The starting design is a 73-residue helical minibinder, modelled against adenylate kinase from Candidatus Wolfebacteria.

Target sequence: MIAIIIYGPPGAGKGTQAQLLADKLNLIHFDTGRYIRDLIYNSKLKNDKIILQERKLNESGQLNTPSWVFKIISDKINEIDRLKKSVVLSGSPRTMIEAFGDKNKKGLPAGRQGLFEILEKNYGKKNIYIFVLNLSEKESVERNSRRLICSQCRLPVLAKVLKSQNFEIKNCLFCGGKLIKRFDDAKKEIIARRFKEYQNQTVPIVKELEKRKYKVIKINAASMPFQIHQKIISWLTPLEV

Starting binder: MTALELVEEYKRQGYRRLARLVAKFVEKNGDGFVNRVAEVVTGTDKTYADLSDSEKEEVVKISMSILIEYRAR

Modelled complex:
């Protein structure tokens, strides 16, 4: 059993790659932030006192209670391990504290424990793989702010990545409708800010993982999604035919 | 109907979610999706049925990227 973490800036395809791996290798795709939100907004838990407390904290912009967060994440990872399932996380943990916790300060109770402590306990360090999708800020902004969409079904088309690989698209690949150009200059600033957040908060995690001797593999994300996927697979399941 | 070849290829490779998605496109539009991808791969009006084995292999790979982008919506 293995645990996979996929890091990369906005537009690098972290979720895409996690979903492909989950399908191919029968993994569970787990996102800690989404899991917390699913719990606190679950209508079946609307009368649970702890859930109501955590919802109020979340909605007021405060951090969720560290002991509760650690418990629900540990319980979920332990559940996945009991099912004999491997796991893939995309873009989580996002910060040093989320990754490694805030432990062993002098004379203070331990703070939040880190996600990598949980993963090591359940999978073993040698079975944890970290893939870092490399993408420039320019490409990240362009992929997220400039696109073709179908005039008929409104779905976006992977035209920019295909064009950069010398493929030309004439019509919507899904329904055959006419393509229209969509430019979202306001989104450019949002994506640039998210890229800087990634650089400031998440890249230090990668450096720390390298120092701790985790398997950190860097992948060029300028390629087509299938090429990135094949490269990740080659690190996980090398085959001799 | 040649689009079913793509469905079976994804099943063989273990991509069951992609296979189901292609099957939905086949149900709705027949060979429309695979023929549009064939046009992208070759830069010509060739249909999927007219492709060489190597060109069909490229359609399998390119379609994967397109289908994943569709699902990410």
């Amino acid at each position: 059993m293995i645990a996979i973490i996929i890091y990369g800036p906005p537009g690098a395809g972290k979720g895409t790659q996690a979903q492909l791996l989950a399908d191919k290798l029968n993994l569970i795709h787990f996102d800690t932030g989404r899991y917390i939100r699913d719990l606190i907004y679950n209508s079946k838990l609307k009368n649970d006192k702890i859930i109501l407390q955590e919802r109020k904290l979340n909605e007021s912009g405060q951090l969720n209670t560290p002991s509760w967060v650690f418990k629900i994440i540990s319980d979920k990872i332990n559940e996945i391990d009991r099912l004999k399932k491997s796991v893939v996380l995309s873009g989580s943990p996002r910060t040093m504290i989320e990754a490694f916790g805030d432990k062993n300060k002098k004379g203070l109770p331990a703070g939040r424990q880190g996600l990598f402590e949980i993963l090591e306990k359940n999978y073993g360090k040698k079975n944890i793989y970290i893939f870092v999708l490399n993408l420039s800020e320019k490409e990240s902004v362009e992929r997220n702010s400039r696109r073709l969409i179908c005039s008929q079904c409104r779905l976006p088309v992977l035209a920019k990545v295909l064009k950069s690989q010398n493929f030309e698209i004439k019509n919507c690949l899904f329904c055959g409708g006419k393509l229209i150009k969509r430019f979202d200059d306001a989104k450019k600033e949002i994506i640039a800010r998210r890229f800087k957040e990634y650089q400031n908060q998440t890249v230090p995690i990668v450096k720390e993982l390298e120092k701790r001797k985790y398997k950190v593999i860097k992948i060029n994300a300028a390629s087509m999604p299938f090429q990135i996927h094949q490269k990740i697979i080659s690190w996980l399941t090398p085959l001799e035919v | 109907m040649t689009a079913l070849e793509l469905v079976e290829e994804y099943k063989r490779q273990g991509y069951r979610r992609l296979a189901r998605l292609v099957a939905k496109f086949v149900e709705k539009n027949g060979d429309g999706f695979v023929n549009r991808v064939a046009e992208v791969v070759t830069g010509t009006d060739k249909t999927y049925a007219d492709l060489s084995d190597s060109e069909k292999e490229e359609v399998v790979k390119i379609s994967m990227s397109i289908l994943i982008e569709y699902r990410a919506r």

The binder's fourth helix lies across the site, with K61 and M64 against target F226, I62 against target F167 and M224, and I68 against target T16 and L20. Binder F25, F33, R36, I66 and Y70 gather around the target loop bearing L173 and F174. At the other side, binder Y15 and R17 meet the target helix that carries D23 and K24.

Every structure here, and every gain, loss or neutral effect, is an estimate from computation rather than a measurement. Each variant is built on the incumbent, the best design so far, and compared with it.

## Variant 1: positions 41 and 70

The changes are V to T at position 41, in the third helix, and Y to F at position 70, in the fourth. V41 grazes target F167, while Y70 rests against target L155 and F174. The variant underperforms in silico and cannot be placed reliably on the target. One change adds a hydroxyl and the other removes one, but their effects cannot be separated.

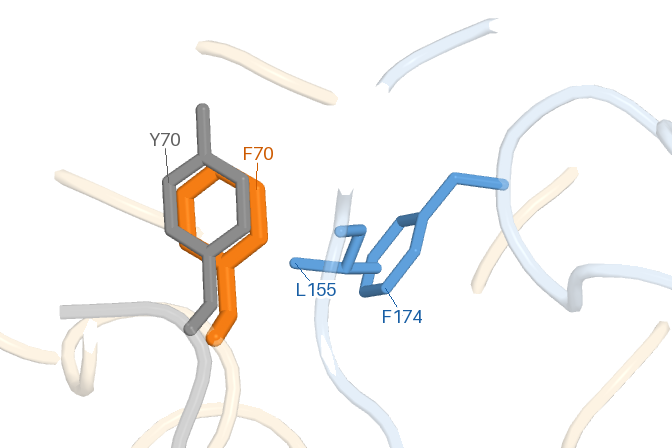
Y to F at position 70 beside target L155 and F174, with the old side chain gray, the new one orange and target residues blue. These views use one predicted model apiece and draw its polar contacts as dashes; some don't hold up in repeat predictions, and the text doesn't count them.

## Variant 2: positions 15 and 17

Y to W at position 15 accompanies R to Q at position 17. Y15, in a loop, touches target L20 and K24 and hydrogen-bonds to H229; R17 forms a salt bridge with target D23. Predicted binding is reduced, and the binder's placement becomes uncertain. Tryptophan lacks the phenolic hydroxyl and glutamine the charge, so either loss could be responsible.

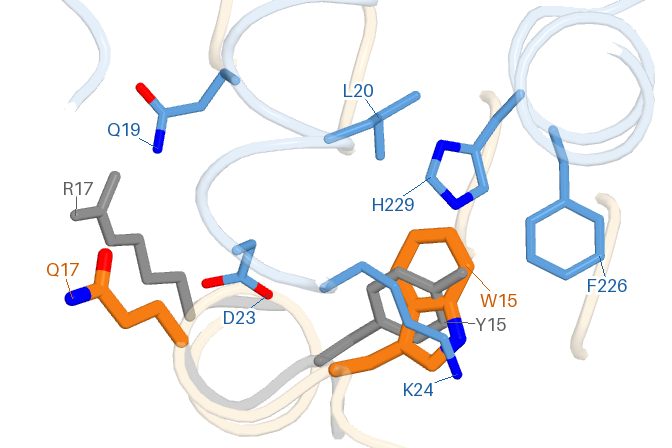
Y to W at position 15 and R to Q at position 17, with target L20, D23, K24 and H229.

## Variant 3: positions 36 and 62

Here the changes are R to E at position 36 and I to R at position 62. R36, in the third helix, hydrogen-bonds to the backbone of target C172, L173 and F174, and I62 contacts target F167 and M224. The calculation disfavors the pair and yields no dependable arrangement. Glutamate cannot donate hydrogen bonds to backbone carbonyls, and arginine brings charge to a nonpolar patch; both may hurt.

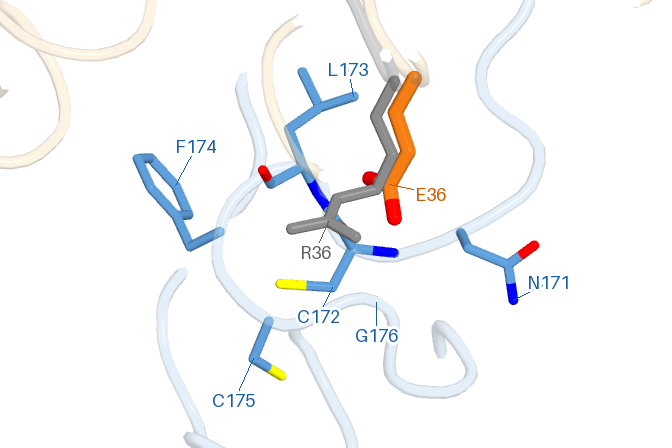
R to E at position 36, overlaid on the earlier pose, with target C172 through G176.

## Variant 4: position 25

F to E at position 25 replaces a ring in the second helix that leans on target F174. Predicted binding is essentially unchanged. E25 only brushes F174, binder R17 picks up target Q19, and binder I68 loses target L20. The ring appears dispensable in this setting, and the starting design remains the incumbent.

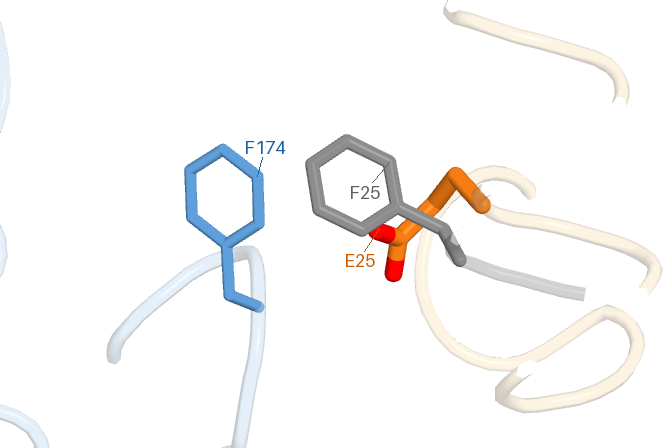
F to E at position 25, with target F174.

## Variant 5: position 36

R to L at position 36 alters only the residue that bonds to the target's C172–F174 backbone and touches C175 and G176. The change is predicted to be deleterious, leaving no trustworthy model of the complex. Leucine offers nonpolar surface but no side-chain donors, which suggests that the arginine's hydrogen bonds help locate the binder.

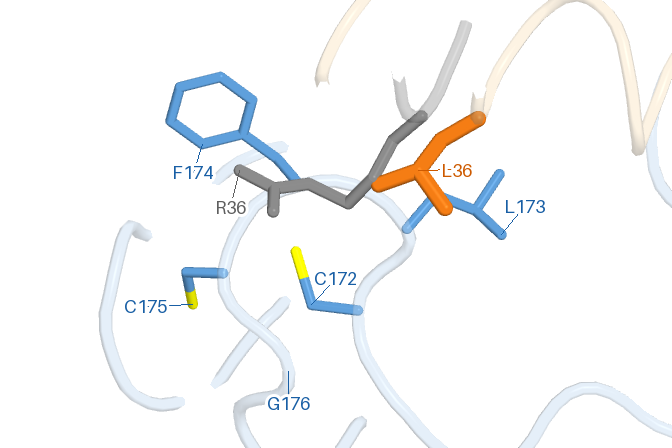
R to L at position 36, with target C172 through G176.

## Variant 6: positions 43 and 58

G to K at position 43, in a loop, comes with E to Q at position 58, in the fourth helix. G43 has no consistent partner on the target, and E58 just reaches target F167. The variant outperforms in silico and becomes the incumbent. K43 hydrogen-bonds to the backbone of target N166, Q58 makes no lasting contact, and binder V40 loses target I169. The new bond may help, as may the more positive charge near a lysine-rich target segment, but neither change is tested alone.

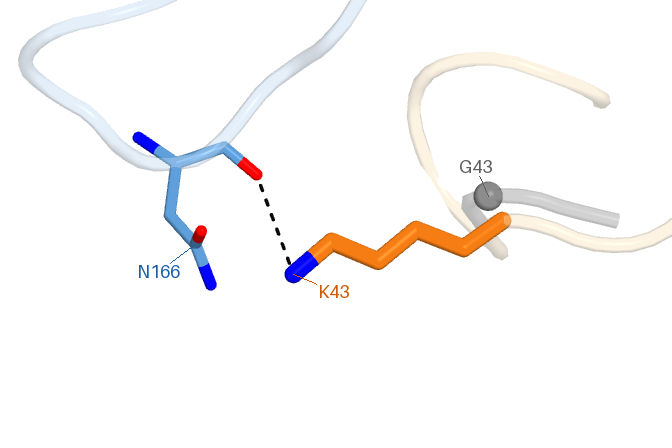
G to K at position 43, with target N166.

## Variant 7: position 25

F to E at position 25 is now made in the new incumbent, where F25 still meets target F174. This time predicted binding is reduced. E25 again skims F174, while binder K43 loses its bond to target N166 and binder Y15 and M64 leave target L20. A few contacts form elsewhere, including Y15 with target F226. Since the local effect is the same as before, the cost may lie in these distant adjustments.

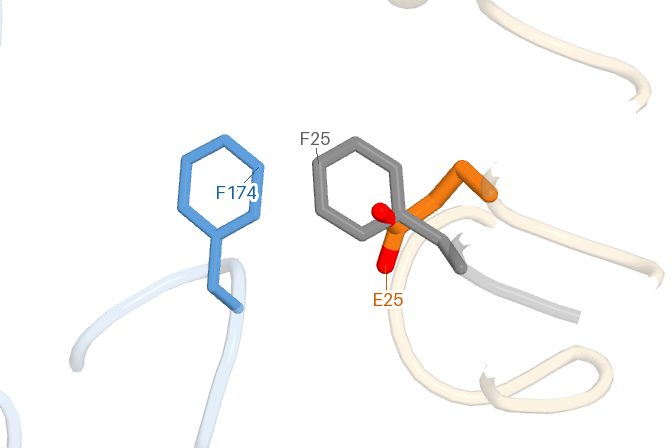
F to E at position 25, shown beside target F174.

## Variant 8: position 66

I to V at position 66 shortens a fourth-helix side chain that sits against target L173 and F174. The calculation favors the change, and it is carried forward. V66 keeps both partners, so the contacts do not explain the gain. Possibly the smaller branched residue fits more comfortably against the loop.

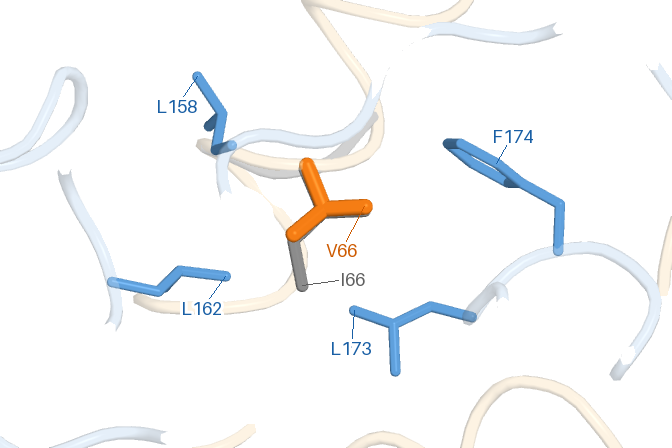
I to V at position 66, with target L158, L162, L173 and F174.

## Variant 9: positions 40 and 62

The changes are V to L at position 40 and I to Q at position 62, both at residues touching target F167. The variant underperforms by a wide margin in silico, and its docking is unresolved. Added bulk at 40 might crowd F167, or the two changes together might dismantle its nonpolar cradle.

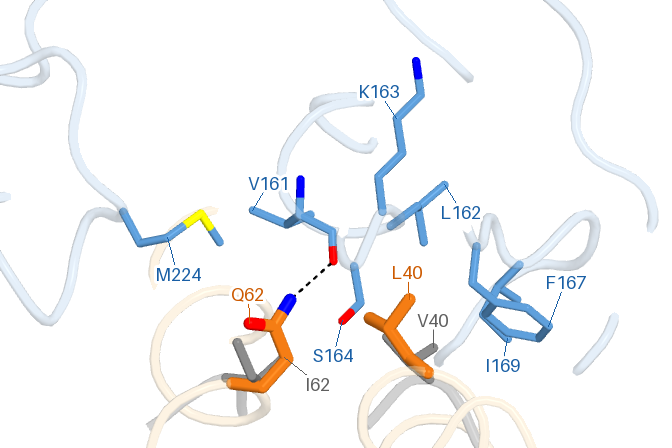
V to L at position 40 and I to Q at position 62, with target F167, I169 and M224.

## Variant 10: positions 61 and 73

K to I at position 61 is paired with R to Q at position 73. K61 lies against target F226, and the terminal R73 makes glancing contact with target L155. Predicted binding is greatly reduced. The binder moves: I61 retains F226, Q73 bonds to the backbone of target R154, and new contacts form with target L155 and L158. However, binder R36 loses its bonds to target C172 and F174, and binder F33 leaves target L173. The loosened grip on that loop is a plausible cause.

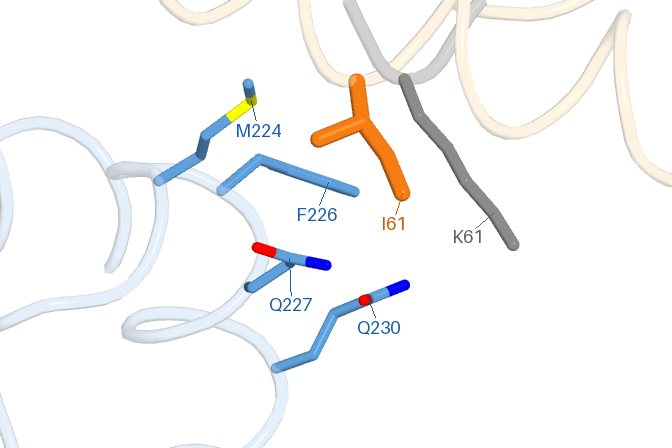
K to I at position 61, with target M224, F226, Q227 and Q230.

## Variant 11: positions 61 and 62

K to I at position 61 now joins I to Q at position 62. In the incumbent, K61 touches target F226 and I62 target F167. The combination is predicted to be beneficial and becomes the incumbent.

The binder settles into a different position. I61 reaches target L20, F226, H229 and Q230, while Q62 lies against target P225 and F226 and hydrogen-bonds to the F226 backbone. Binder V41 also gains F226, although binder M64 and S65 give it up and K43 loses target N166. A nonpolar side chain beside an amide seems to suit the exposed ring and backbone at the start of this target helix. Each change appeared earlier in a losing pair, so their value probably depends on their companions.

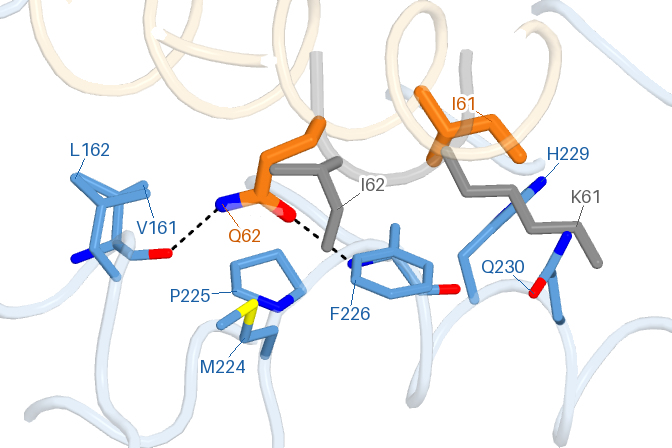
K to I at position 61 and I to Q at position 62, with the old binder overlaid on the new pose and target P225, F226, H229 and Q230.

## Variant 12: position 58

Q to E at position 58 restores the original residue where the glutamine now contacts target F226. The calculation strongly disfavors it. E58 has no stable partner, binder V41 loses F226, and binder I61 loses target H229 and Q230. A carboxylate is costlier to shield from water than an amide, which may make it a poor neighbor for this aromatic patch.

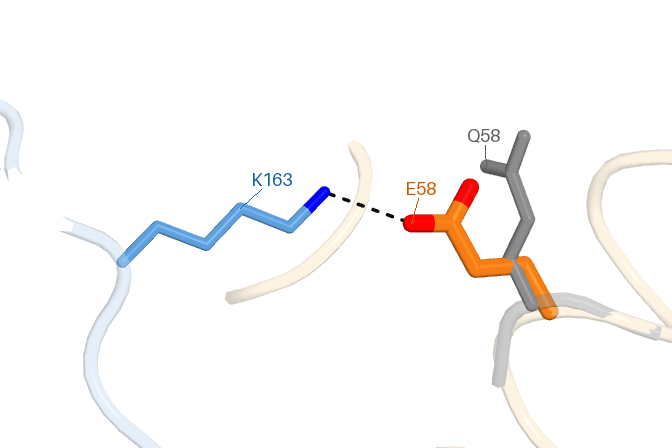
Q to E at position 58, with target K163 and the old binder overlaid on the new pose.

## Variant 13: positions 43 and 58

K to G at position 43 and Q to E at position 58 restore both original residues. K43 currently has no regular target partner, and Q58 touches target F226. Predicted binding is reduced, though less sharply than with E58 alone. G43 grazes target F167, and here E58 keeps its contact with F226. Both glutamate variants lose, with or without that contact, pointing to the charge as the likelier problem.

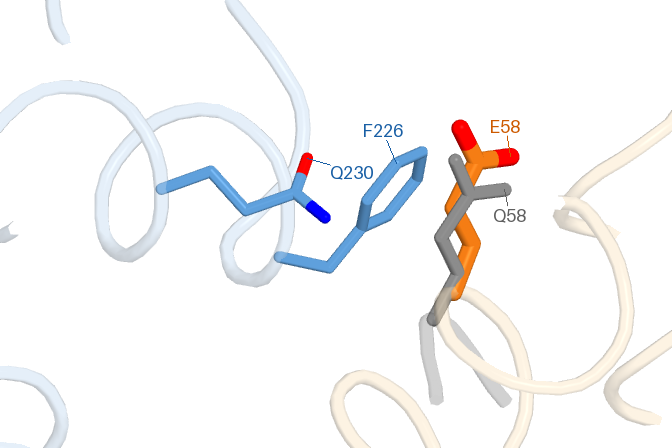
Q to E at position 58, with target F226 and Q230.

## Variant 14: positions 36 and 70

R to S at position 36 is combined with Y to H at position 70. R36 bonds to the target's C172–F174 backbone, and Y70 touches target F174. The variant underperforms in silico. S36 retains only a contact with target L173, H70 meets target L155 and F174, and binder I61 loses target L20. Serine is probably too short to replace the arginine's bonds, though the histidine may share the blame.

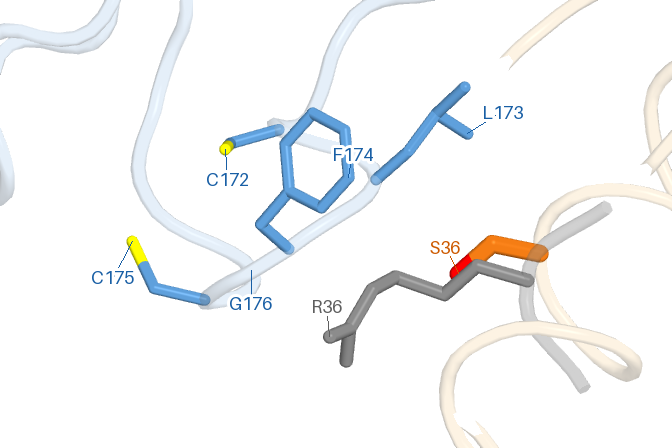
R to S at position 36, with target C172 through G176.

## Variant 15: position 70

Y to K at position 70 exchanges the ring against target F174 for a flexible, charged chain. The change is predicted to be neutral, and the incumbent stays. K70 contacts target L155 and F174, presumably through its methylene groups. An aromatic residue seems unnecessary here, which casts more suspicion on S36 in the preceding variant.

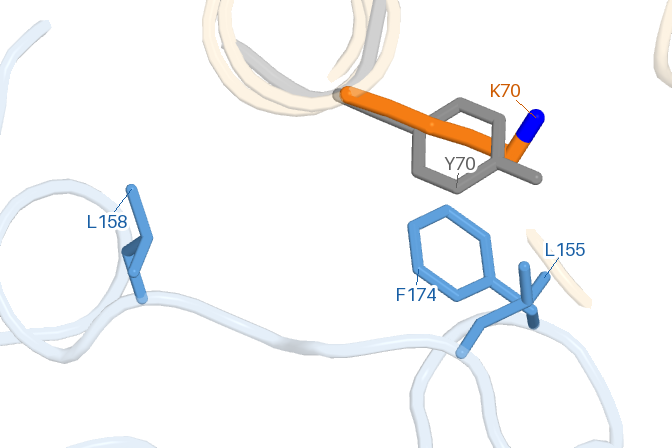
Y to K at position 70, with target L155, L158 and F174.

## Variant 16: position 25

F to E at position 25 is tested in the repositioned binder, whose F25 still touches target F174. Predicted binding is about the same, and the change is not kept. E25 maintains the contact, binder V40 gains target M224, and binder I61 loses target L20. Tolerance of glutamate here apparently depends on the rest of the design.

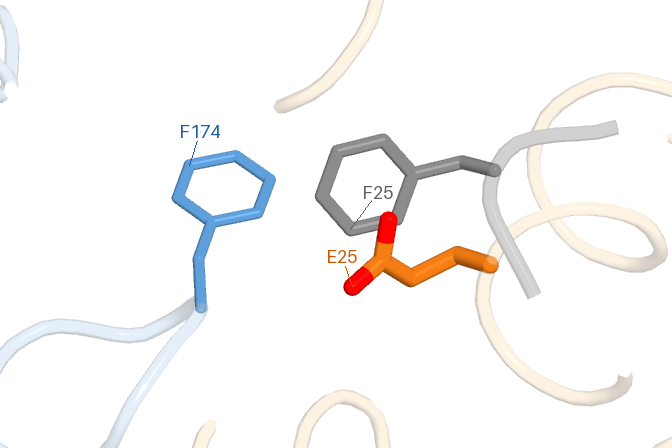
F to E at position 25, next to target F174.

## Variant 17: positions 18 and 65

The changes are L to Y at position 18, in the second helix, and S to I at position 65, in the fourth. L18 touches target L20 and D23, with a backbone hydrogen bond to D23, and S65 touches target P225. Predicted binding is improved, and both changes are kept.

Y18 preserves the old interactions and adds contact and a hydrogen bond with target Q19. I65 spans target T16, L20, P225 and F226. Binder Y15 gains L20 as I61 releases it, and binder V37 leaves target L173. The larger side chains probably fill the space around L20 more completely, although neither can be credited alone.

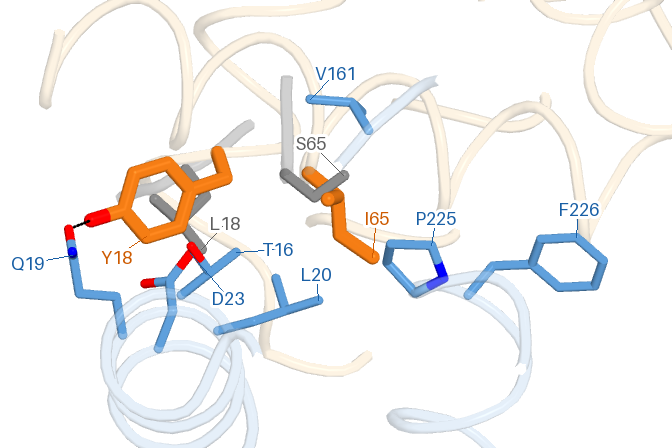
L to Y at position 18 and S to I at position 65, with target T16, Q19, L20, D23, P225 and F226.

## The resulting design

Variant 17 is the best design overall. It far outperforms the start in silico, with a confidently predicted interface, and carries the new residues Y18, K43, Q58, I61, Q62, I65 and V66.

Final binder: MTALELVEEYKRQGYRRYARLVAKFVEKNGDGFVNRVAEVVTKTDKTYADLSDSEKEQVVIQSMIVLIEYRAR

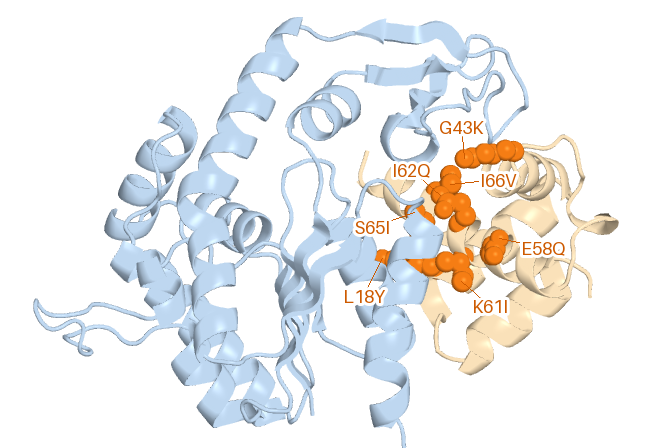
The final complex, with the target pale blue, the binder pale orange and side chains that differ from the start as orange spheres.

## What the target wants

The predictions favor a binder that engages three regions. At the target's C172–F174 loop, they favor arginine at binder position 36, a long donor that reaches the backbone, with F33 and a compact valine at 66 against the loop's nonpolar side chains. Around target P225 and F226, they favor uncharged residues: isoleucine at 61 together with glutamine at 62, glutamine at 58, and isoleucine at 65 bridging toward target L20. Along the target's Q19–K24 helix, the best model uses tyrosines at binder positions 15 and 18 for both surface contact and hydrogen bonding, while binder positions 16 to 18 bond to target D23 through the backbone. Binder E69 adds a salt bridge to target K160, though its contribution is untested.

Binder position 70 accepts lysine, and position 25 sometimes accepts glutamate, without predicted gain. The calculations argue against replacing R36, against a negative charge at 58 beside target F226, and against altering Y15 and R17 together. They also caution against transferring a change at 61 or 62 without its partner, since each is favored only in that combination.